Researcher: The surface this nanobody covers is a patch of loops and short helical stretches on a DUF1023 domain-containing protein from Actinomyces.

The target sequence is: MASGDIDYADHVVVFTPGMDSTVNKSLATDKGGAGDHVNSTENIMKESGLKWSTEDNKKSETVAGVTWLGYDAPHADKVLSSGEAKEGGKHLADFYDGLQETHHGDPHLMAAGHSYGSLATGYALRQSTAPDDFSIMGSPGPSSVDASDFHMLPDHTFAAANNWDPVAASGYYGGNPTTDPNSDFTALDTDANGPYKYSSGHSHYTDKGSTSLHSQGQILKGTKPDYVDRPSIKQG

The starting nanobody is: QVQLQESGGGLVQAGGSLRLSCAVSGILIRNYHMYWYRQAPGKQRELVAIIFIDGKTRYADSAKGRFTISRDNTKNTVYLQMDNLKPEDTAVYYCNAKLDDANYWGQGTQVTVSS

Here is the predicted structure of the unmutated complex.
Amino acid sequence: MASGDIDYADHVVVFTPGMDSTVNKSLATDKGGAGDHVNSTENIMKESGLKWSTEDNKKSETVAGVTWLGYDAPHADKVLSSGEAKEGGKHLADFYDGLQETHHGDPHLMAAGHSYGSLATGYALRQSTAPDDFSIMGSPGPSSVDASDFHMLPDHTFAAANNWDPVAASGYYGGNPTTDPNSDFTALDTDANGPYKYSSGHSHYTDKGSTSLHSQGQILKGTKPDYVDRPSIKQG
Amino acid sequence: QVQLQESGGGLVQAGGSLRLSCAVSGILIRNYHMYWYRQAPGKQRELVAIIFIDGKTRYADSAKGRFTISRDNTKNTVYLQMDNLKPEDTAVYYCNAKLDDANYWGQGTQVTVSS
């Protein structure tokens, strides 16, 4: 599902939402706050402060987004395996490469994943080199804690973990960048900051007015997030 | 079997230039993403530059505009051209090759930039 013109935008976010799975059963009642995956993508786009891309608005810096739903939901008997994420990751990698190939410029491409979708995104980035930024939200682990496994510099890999999100506190899939002190991902702050409210639970990473959403918008427009718990390790 | 051997390090004055080389045997570098890392004393190792299989490059902010990664597939060698060097560039520089689960490291070469 595309929002704006992805072939002309200067900045593109590809948002891969999580599926409701048996591993996430206790969180299913919490997803109603962020319910529509297209709304999550569009909230990030709006928070960037950039105009939405059209074929004719090349005068200003523009944004577009994709809500990527191109993998089958895990069945209950597969909810603890990485198999669905690996398969979805191959298709997502092809999507990233295709977007880069068909785009009429050199876009800033942000790969964003929520929940199980962050694992699928992680597998995609082990294959594709097209995305410039990688952001995970409520992740059970994206298959690695090291930015270079995703072809990224550490200051282009970001992890958000809300309080009261047991999925984000886990490390089922290759550890978790938000909990591993040896990870070189930037750990984003999700508490209240300045005019922005705190967010909690598994389904609220893109709530309007939240610090978490603000940070995703900053990443999308190509700026460094203002509110971090742990910066990426970059000692010169 | 697989060996990455860095060379070209040394002592240089601030503002100077060095070119590092990474000669590779046991694999064809054209099939790998190639990386330069550095590690200063008492600091964690940091990624400096990437050259992908397709030739696209990425640079750390501290290196952008001053460093250039390149490769010569016929010599199976990766280079890091470092210009306008600063004392904070002093570190051991490591070459790294990655594809999927494969991950090969060199032994490193010392670069020392004096003021």
């Amino acid at each position: 599902m595309a929002s704006g013109d992805i072939d002309y935008a200067d900045h593109v976010v590809v948002f891969t939402p999580g599926m409701d799975s048996t591993v996430n059963k206790s969180l299913a009642t919490d997803k109603g706050g962020a319910g529509d995956h297209v709304n999550s993508t569009e909230n990030i786009m709006k928070e960037s402060g950039l105009k939405w891309s059209t074929e004719d608005n090349k005068k200003s810096e523009t944004v577009a987004g994709v809500t990527w739903l191109g993998y089958d939901a895990p069945h209950a008997d597969k909810v603890l395996s990485s198999g669905e994420a690996k398969e979805g990751g191959k298709h997502l990698a092809d999507f990233y490469d295709g977007l880069q190939e068909t785009h009429h410029g050199d876009p800033h491409l942000m790969a964003a994943g929520h929940s199980y979708g962050s694992l699928a995104t992680g597998y995609a980035l082990r294959q594709s080199t097209a995305p410039d930024d990688f952001s995970i939200m409520g992740s059970p682990g994206p298959s690695s804690v090291d930015a270079s496994d995703f072809h990224m510099l550490p200051d282009h890999t970001f992890a958000a973990a809300n309080n009261w999100d047991p999925v984000a506190a886990s490390g089922y899939y290759g550890g978790n960048p938000t909990t591993d002190p040896n990870s070189d991902f930037t750990a984003l702050d999700t508490d209240a900051n300045g005019p922005y409210k705190y967010s909690s639970g598994h389904s609220h990473y893109t709530d309007k007015g939240s610090t978490s959403l603000h940070s995703q918008g900053q990443i999308l427009k190509g700026t460094k997030p203002d509110y971090v718990d742990r910066p990426s390790i970059k000692q010169g | 079997q697989v060996q990455l051997q860095e060379s070209g390090g040394g002592l240089v004055q601030a503002g100077g230039s060095l070119r590092l080389s990474c000669a590779v045997s046991g694999i064809l570098i054209r099939n790998y993403h190639m990386y330069w890392y550095r590690q200063a004393p008492g600091k964690q190792r940091e990624l400096v530059a990437i050259i992908f299989i397709d030739g696209k490059t990425r640079y750390a902010d501290s290196a952008k505009g001053r460093f250039t990664i390149s490769r010569d597939n016929t010599k199976n060698t990766v280079y890091l051209q470092m210009d306008n060097l600063k004392p904070e560039d002093t570190a051991v520089y490591y070459c790294n090759a990655k594809l999927d689960d494969a991950n090969y490291w060199g032994q490193g070469t010392q670069v020392t930039v004096s003021s």

How do they meet?

Modeller: Every structure and binding effect here is computed, not measured. Numbering runs sequentially along each chain, without an antibody scheme. The binder's CDR2 faces target Thr129 to Asp132 and His151, which CDR1 also touches. CDR3 reaches target Ser148, and framework residues lie against Ser148, Leu153 and the C-terminal tail. Each step is compared with the incumbent, the best design so far.

Researcher: Summarise what K98Y does to binding.

Modeller: Predicted binding is reduced. Binder Lys98, in CDR3, hydrogen-bonds to target Ser148, next to the acidic Asp149. The tyrosine variant has no reliable placement on the target. A rigid, neutral ring may be a poor replacement for a flexible, positive side chain here.

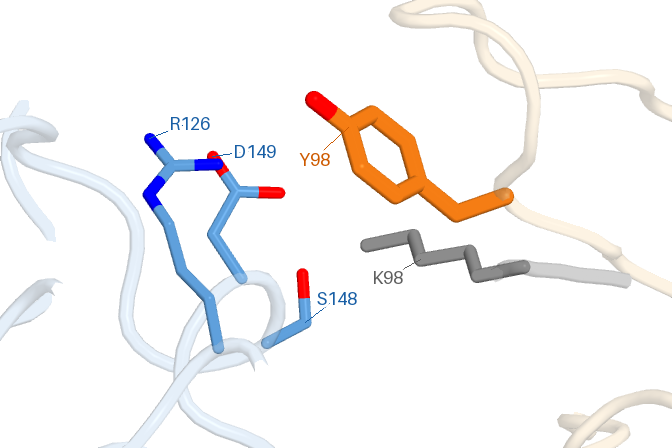
K98Y laid onto the incumbent's pose near target Arg126, Ser148 and Asp149, with the old side chain gray, the new one orange and target residues blue. Each close-up shows one of several predicted models, with close polar atoms joined by dashes; the text counts only contacts that most of the models share.

Researcher: Is F52G+R58M likely to gain or lose affinity?

Modeller: Likely to lose it. In CDR2, binder Phe52 rests against target Thr129 and His151. Binder Arg58 hydrogen-bonds to the backbone of target Thr129, Pro131 and His151 and forms a salt bridge with Asp132. Methionine cannot supply those polar contacts, and the variant finds no convincing pose, but this step cannot separate the substitutions.

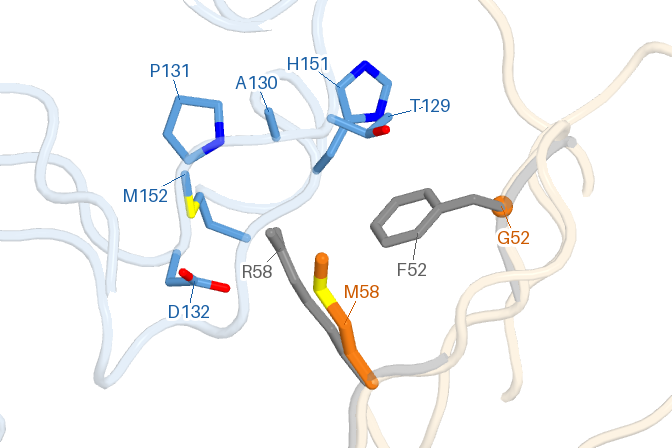
F52G+R58M overlaid on the incumbent's pose, with target Thr129, Pro131, Asp132 and His151.

Researcher: Does F52M+R58E improve or worsen binding?

Modeller: It is predicted to worsen it, leaving the docking uncertain. Methionine keeps binder position 52 hydrophobic, while glutamate reverses the charge at 58, facing target Asp132. Repulsion is plausible, though either substitution could contribute.

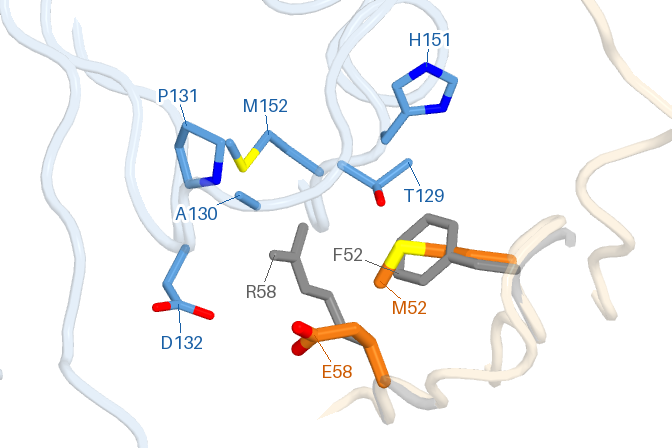
F52M+R58E overlaid on the incumbent's pose, with target Thr129, Pro131, Asp132 and His151.

Researcher: Is binding preserved, improved or reduced following R58Y alone?

Modeller: Reduced, in the prediction, with no dependable pose. Tyrosine's hydroxyl can donate a hydrogen bond, but it probably cannot stand in for a guanidinium group that spans several target backbone carbonyls and pairs with Asp132.

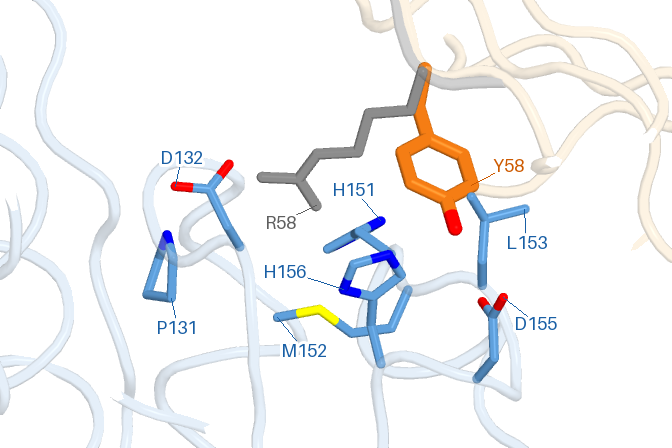
R58Y placed on the incumbent's pose among target Pro131, Asp132, His151 and Leu153.

Researcher: I'm deciding whether to order Y35F. Does it bind better or worse than the incumbent?

Modeller: Worse; expected binding drops. Binder Tyr35, in CDR1, only grazes target Ser148 and His151, yet without its hydroxyl the complex cannot be placed with confidence. Such light contacts don't explain that, although a polar group may be useful beside the serine.

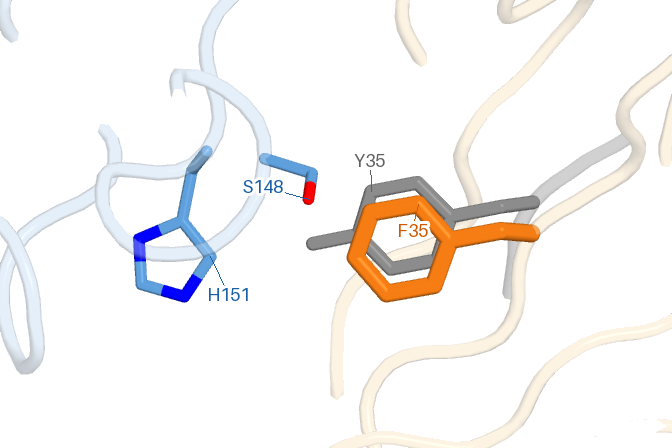
Y35F beside target Ser148 and His151.

Researcher: Give me a call on R58D: keep, cut or indifferent?

Modeller: Cut; modelled binding worsens and no clear pose emerges. Aspartate is short, negative and unable to donate the hydrogen bonds that binder Arg58 makes. It seems ill suited to a site lined by target backbone oxygens and Asp132.

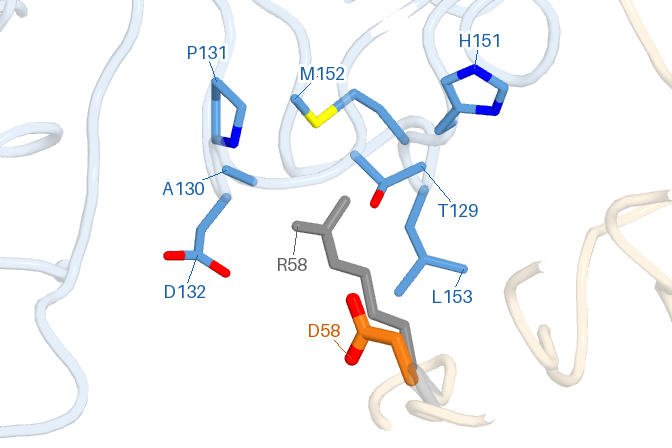
R58D placed on the incumbent's pose near target Thr129, Pro131, Asp132 and His151.

Researcher: What is the binding consequence of K56H+K98I?

Modeller: Reduced binding is predicted. Binder Lys56, in CDR2, forms a salt bridge with target Asp132, and binder Lys98 bonds to target Ser148. Histidine is mostly neutral and isoleucine is nonpolar, so both sites lose positive charge. The variant has no trustworthy pose, and the blame cannot be divided.

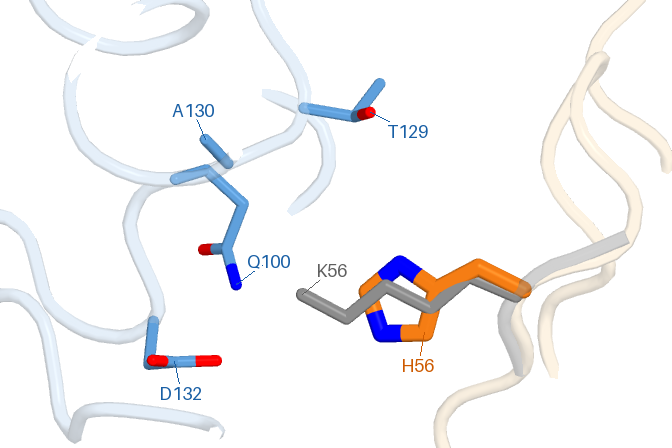
K56H, from K56H+K98I, overlaid on the incumbent's pose near target Thr129, Ala130 and Asp132.

Researcher: Assess whether K56Q is likely to gain or lose affinity.

Modeller: Likely to lose affinity, and the binder's placement becomes doubtful. Glutamine is polar but cannot form Lys56's salt bridge with target Asp132. I infer that this design benefits from lysine's charge or reach there. The starting design remains the incumbent.

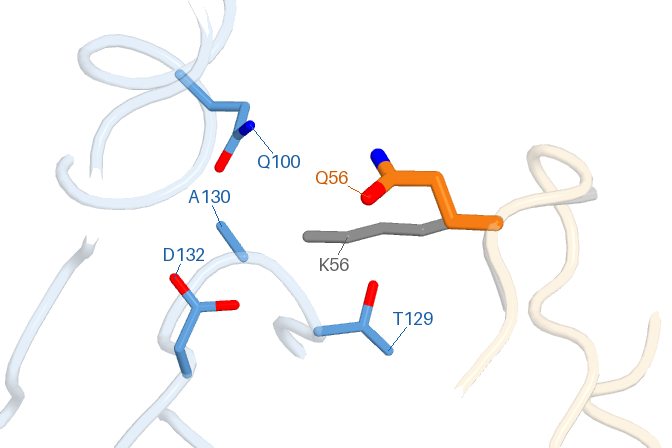
K56Q near target Thr129, Ala130 and Asp132.

Researcher: Can you tell me whether F52G alone improves or worsens binding?

Modeller: It improves predicted binding and becomes the incumbent. Glycine merely brushes target Thr129, where the ring lay against Thr129 and His151. However, binder Ile50 now packs against target His151 and Met152, and binder Tyr35 hydrogen-bonds to the backbone of target Ser148. Binder Asp61 loses its salt bridge with target Lys224.

The ring may have been keeping its neighbours from settling onto the surface. This also points to R58M as the liability in F52G+R58M.

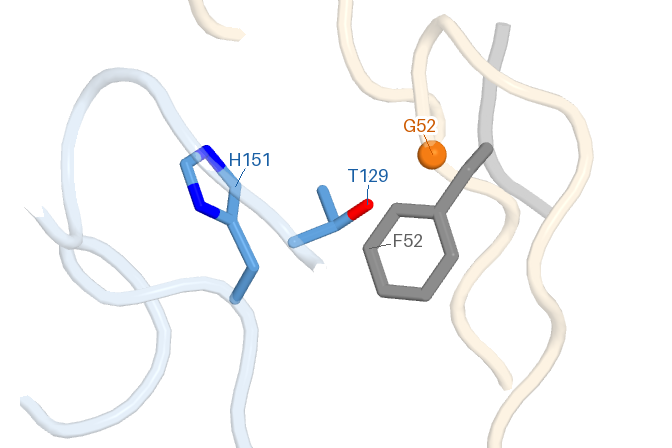
F52G beside target Thr129 and His151.

Researcher: Following N103Q, is binding preserved, improved or reduced?

Modeller: Improved, by prediction, so it is carried forward. Neither asparagine nor the longer glutamine at this CDR3 position makes a lasting target contact. Elsewhere, binder Asp101 gains a salt bridge with target Arg126, and binder Arg58 stops packing against target Leu153. Any benefit is presumably indirect, perhaps through the shape of the loop.

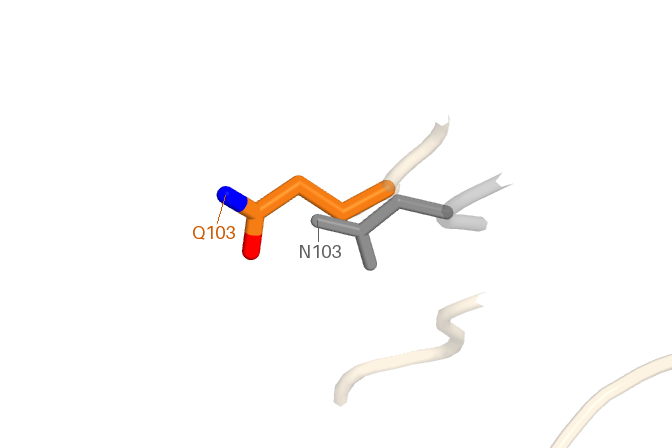
N103Q, with no target residue close enough to draw.

Researcher: Suppose I order K98R. Does it bind better or worse than the incumbent?

Modeller: Worse, as modelled, so lysine stays. In the incumbent, binder Lys98 has both its hydrogen bond to target Ser148 and a salt bridge with Asp149. Arginine keeps these and adds packing against Ser148, so the contacts don't account for the drop. Its larger head may fit less comfortably.

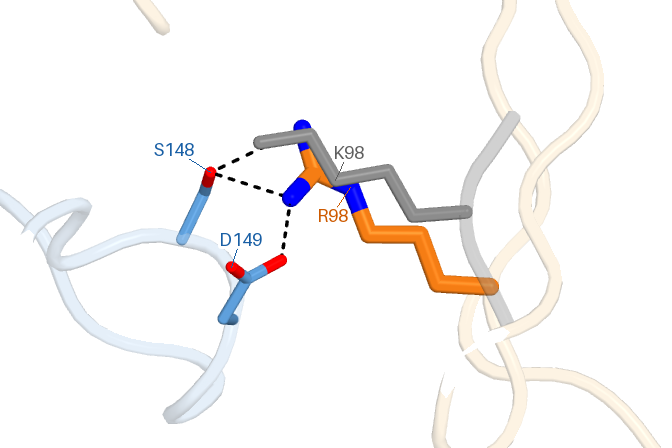
K98R beside target Ser148 and Asp149.

Researcher: Keep, cut or indifferent on G52A?

Modeller: Keep; computed binding improves, giving a new incumbent. Binder Gly52 by now has no stable contact, whereas alanine lightly touches target Thr129, and binder Asp54 begins packing against that threonine. Binder Lys56 loses a hydrogen bond to the Thr129 backbone, and the bridge from binder Asp101 to target Arg126 disappears. A methyl group may steady CDR2 without the crowding of a ring.

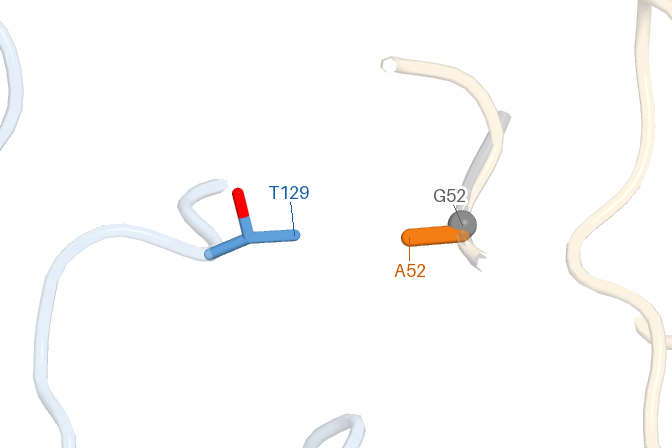
G52A beside target Thr129.

Researcher: Summarise the effect of R58K on binding.

Modeller: Predicted binding is greatly reduced. Lysine keeps the hydrogen bonds to the backbone of target Thr129, Pro131 and His151, but loses the salt bridge with Asp132. Binder Asp54 also stops packing against Thr129. New contacts, from binder Leu47 to target Pro154, Ala52 to Thr129 and Lys56 to the Ala130 backbone, do not compensate. Charge alone appears insufficient: arginine's broad head can probably serve the backbone and the aspartate at once.

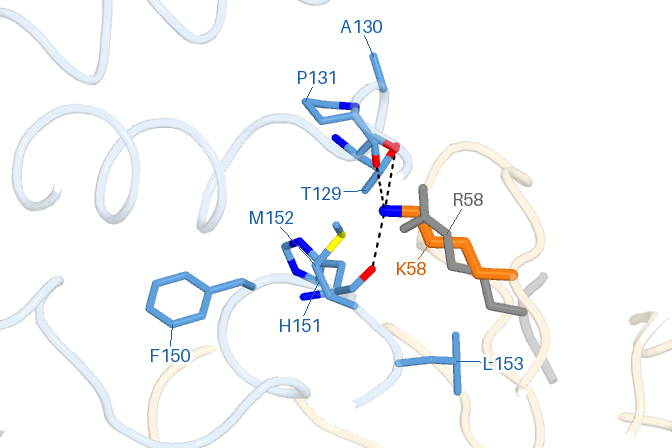
R58K among target Thr129, Pro131, His151 and Leu153.

Researcher: Would K98L gain or lose affinity?

Modeller: It is likely to lose a great deal, and no credible pose remains. Leucine can neither hydrogen-bond to target Ser148 nor pair with Asp149. With the tyrosine and arginine results, that suggests this polar spot prefers a slender, positive side chain.

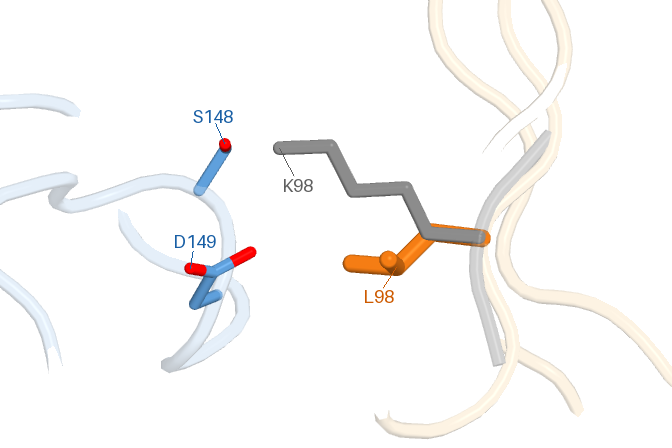
K98L laid onto the incumbent's pose beside target Ser148 and Asp149.

Researcher: Does L28T+I29V improve or worsen binding?

Modeller: It improves it in the prediction, and both substitutions are carried forward. These CDR1 positions get smaller side chains, and 28 becomes polar. Neither touches the target consistently, before or after, so contacts offer no explanation, and neither substitution can be credited alone.

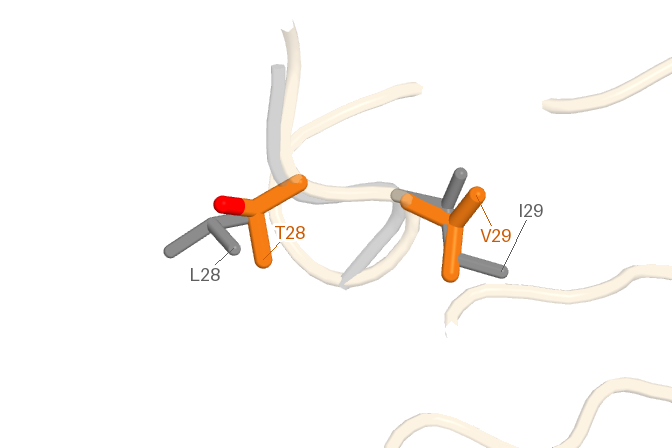
L28T+I29V, with no target residue near enough to show.

Researcher: Is binding preserved, improved or reduced with A52I+D54G?

Modeller: Sharply reduced, according to the prediction. Isoleucine packs against target Thr129, which alanine only skims, but glycine gives up binder Asp54's hydrogen bond and packing with that residue. Binder Ile50 comes off target His151, and binder Lys56 trades packing on Thr129 for a salt bridge with Asp132. Renewed bulk at 52, the loss of Asp54 or both could be responsible.

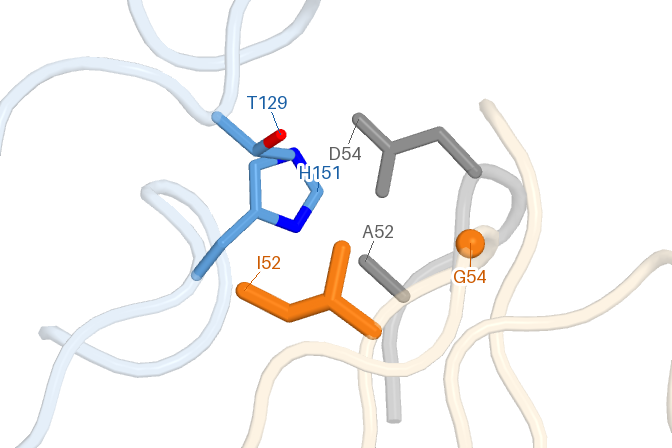
A52I+D54G beside target Thr129 and His151.

Researcher: Which design comes out best overall?

Modeller: The one carrying L28T+I29V+F52A+N103Q. It is predicted to bind far better than the start, though its modelled interface is only moderately confident.

Its sequence is: QVQLQESGGGLVQAGGSLRLSCAVSGITVRNYHMYWYRQAPGKQRELVAIIAIDGKTRYADSAKGRFTISRDNTKNTVYLQMDNLKPEDTAVYYCNAKLDDAQYWGQGTQVTVSS

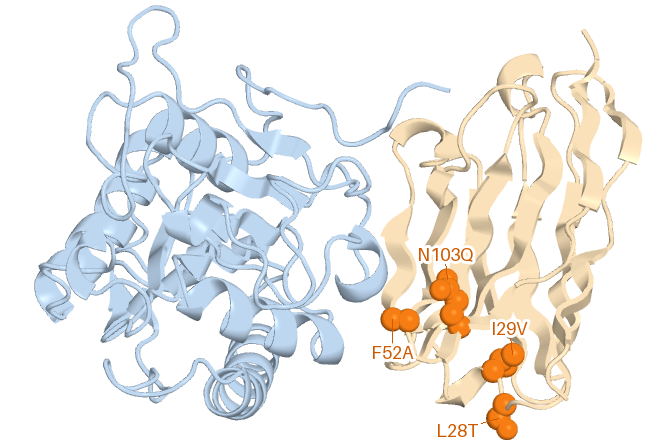
The final complex, with the target pale blue, the binder pale orange and side chains that differ from the start as orange spheres.

Researcher: What does this target want from a binder?

Modeller: The predictions favor arginine at binder position 58, tying together the backbone of target Thr129, Pro131 and His151 while pairing with Asp132. They favor lysine at 98 for target Ser148 and Asp149, with binder Tyr35 and Tyr37 also hydrogen-bonding to that serine.

They favor a small residue at 52, with alanine the best tried, apparently letting binder Ile50 lie against target His151, Met152 and Leu153. Binder His33 and Leu47 flank that patch, while Asp54 and Lys56 cover target Thr129. Lysine is favored at 56 even though its starting salt bridge is absent from the final design. Thr28, Val29 and Gln103 belong to the favored binder without steady target contacts.

The predictions argue against bulk at 52, removing the Tyr35 hydroxyl, and neutral or acidic side chains at 58. Even exchanging arginine and lysine at 58 or 98 is disfavored, so this surface seems to want each positive charge in a particular shape.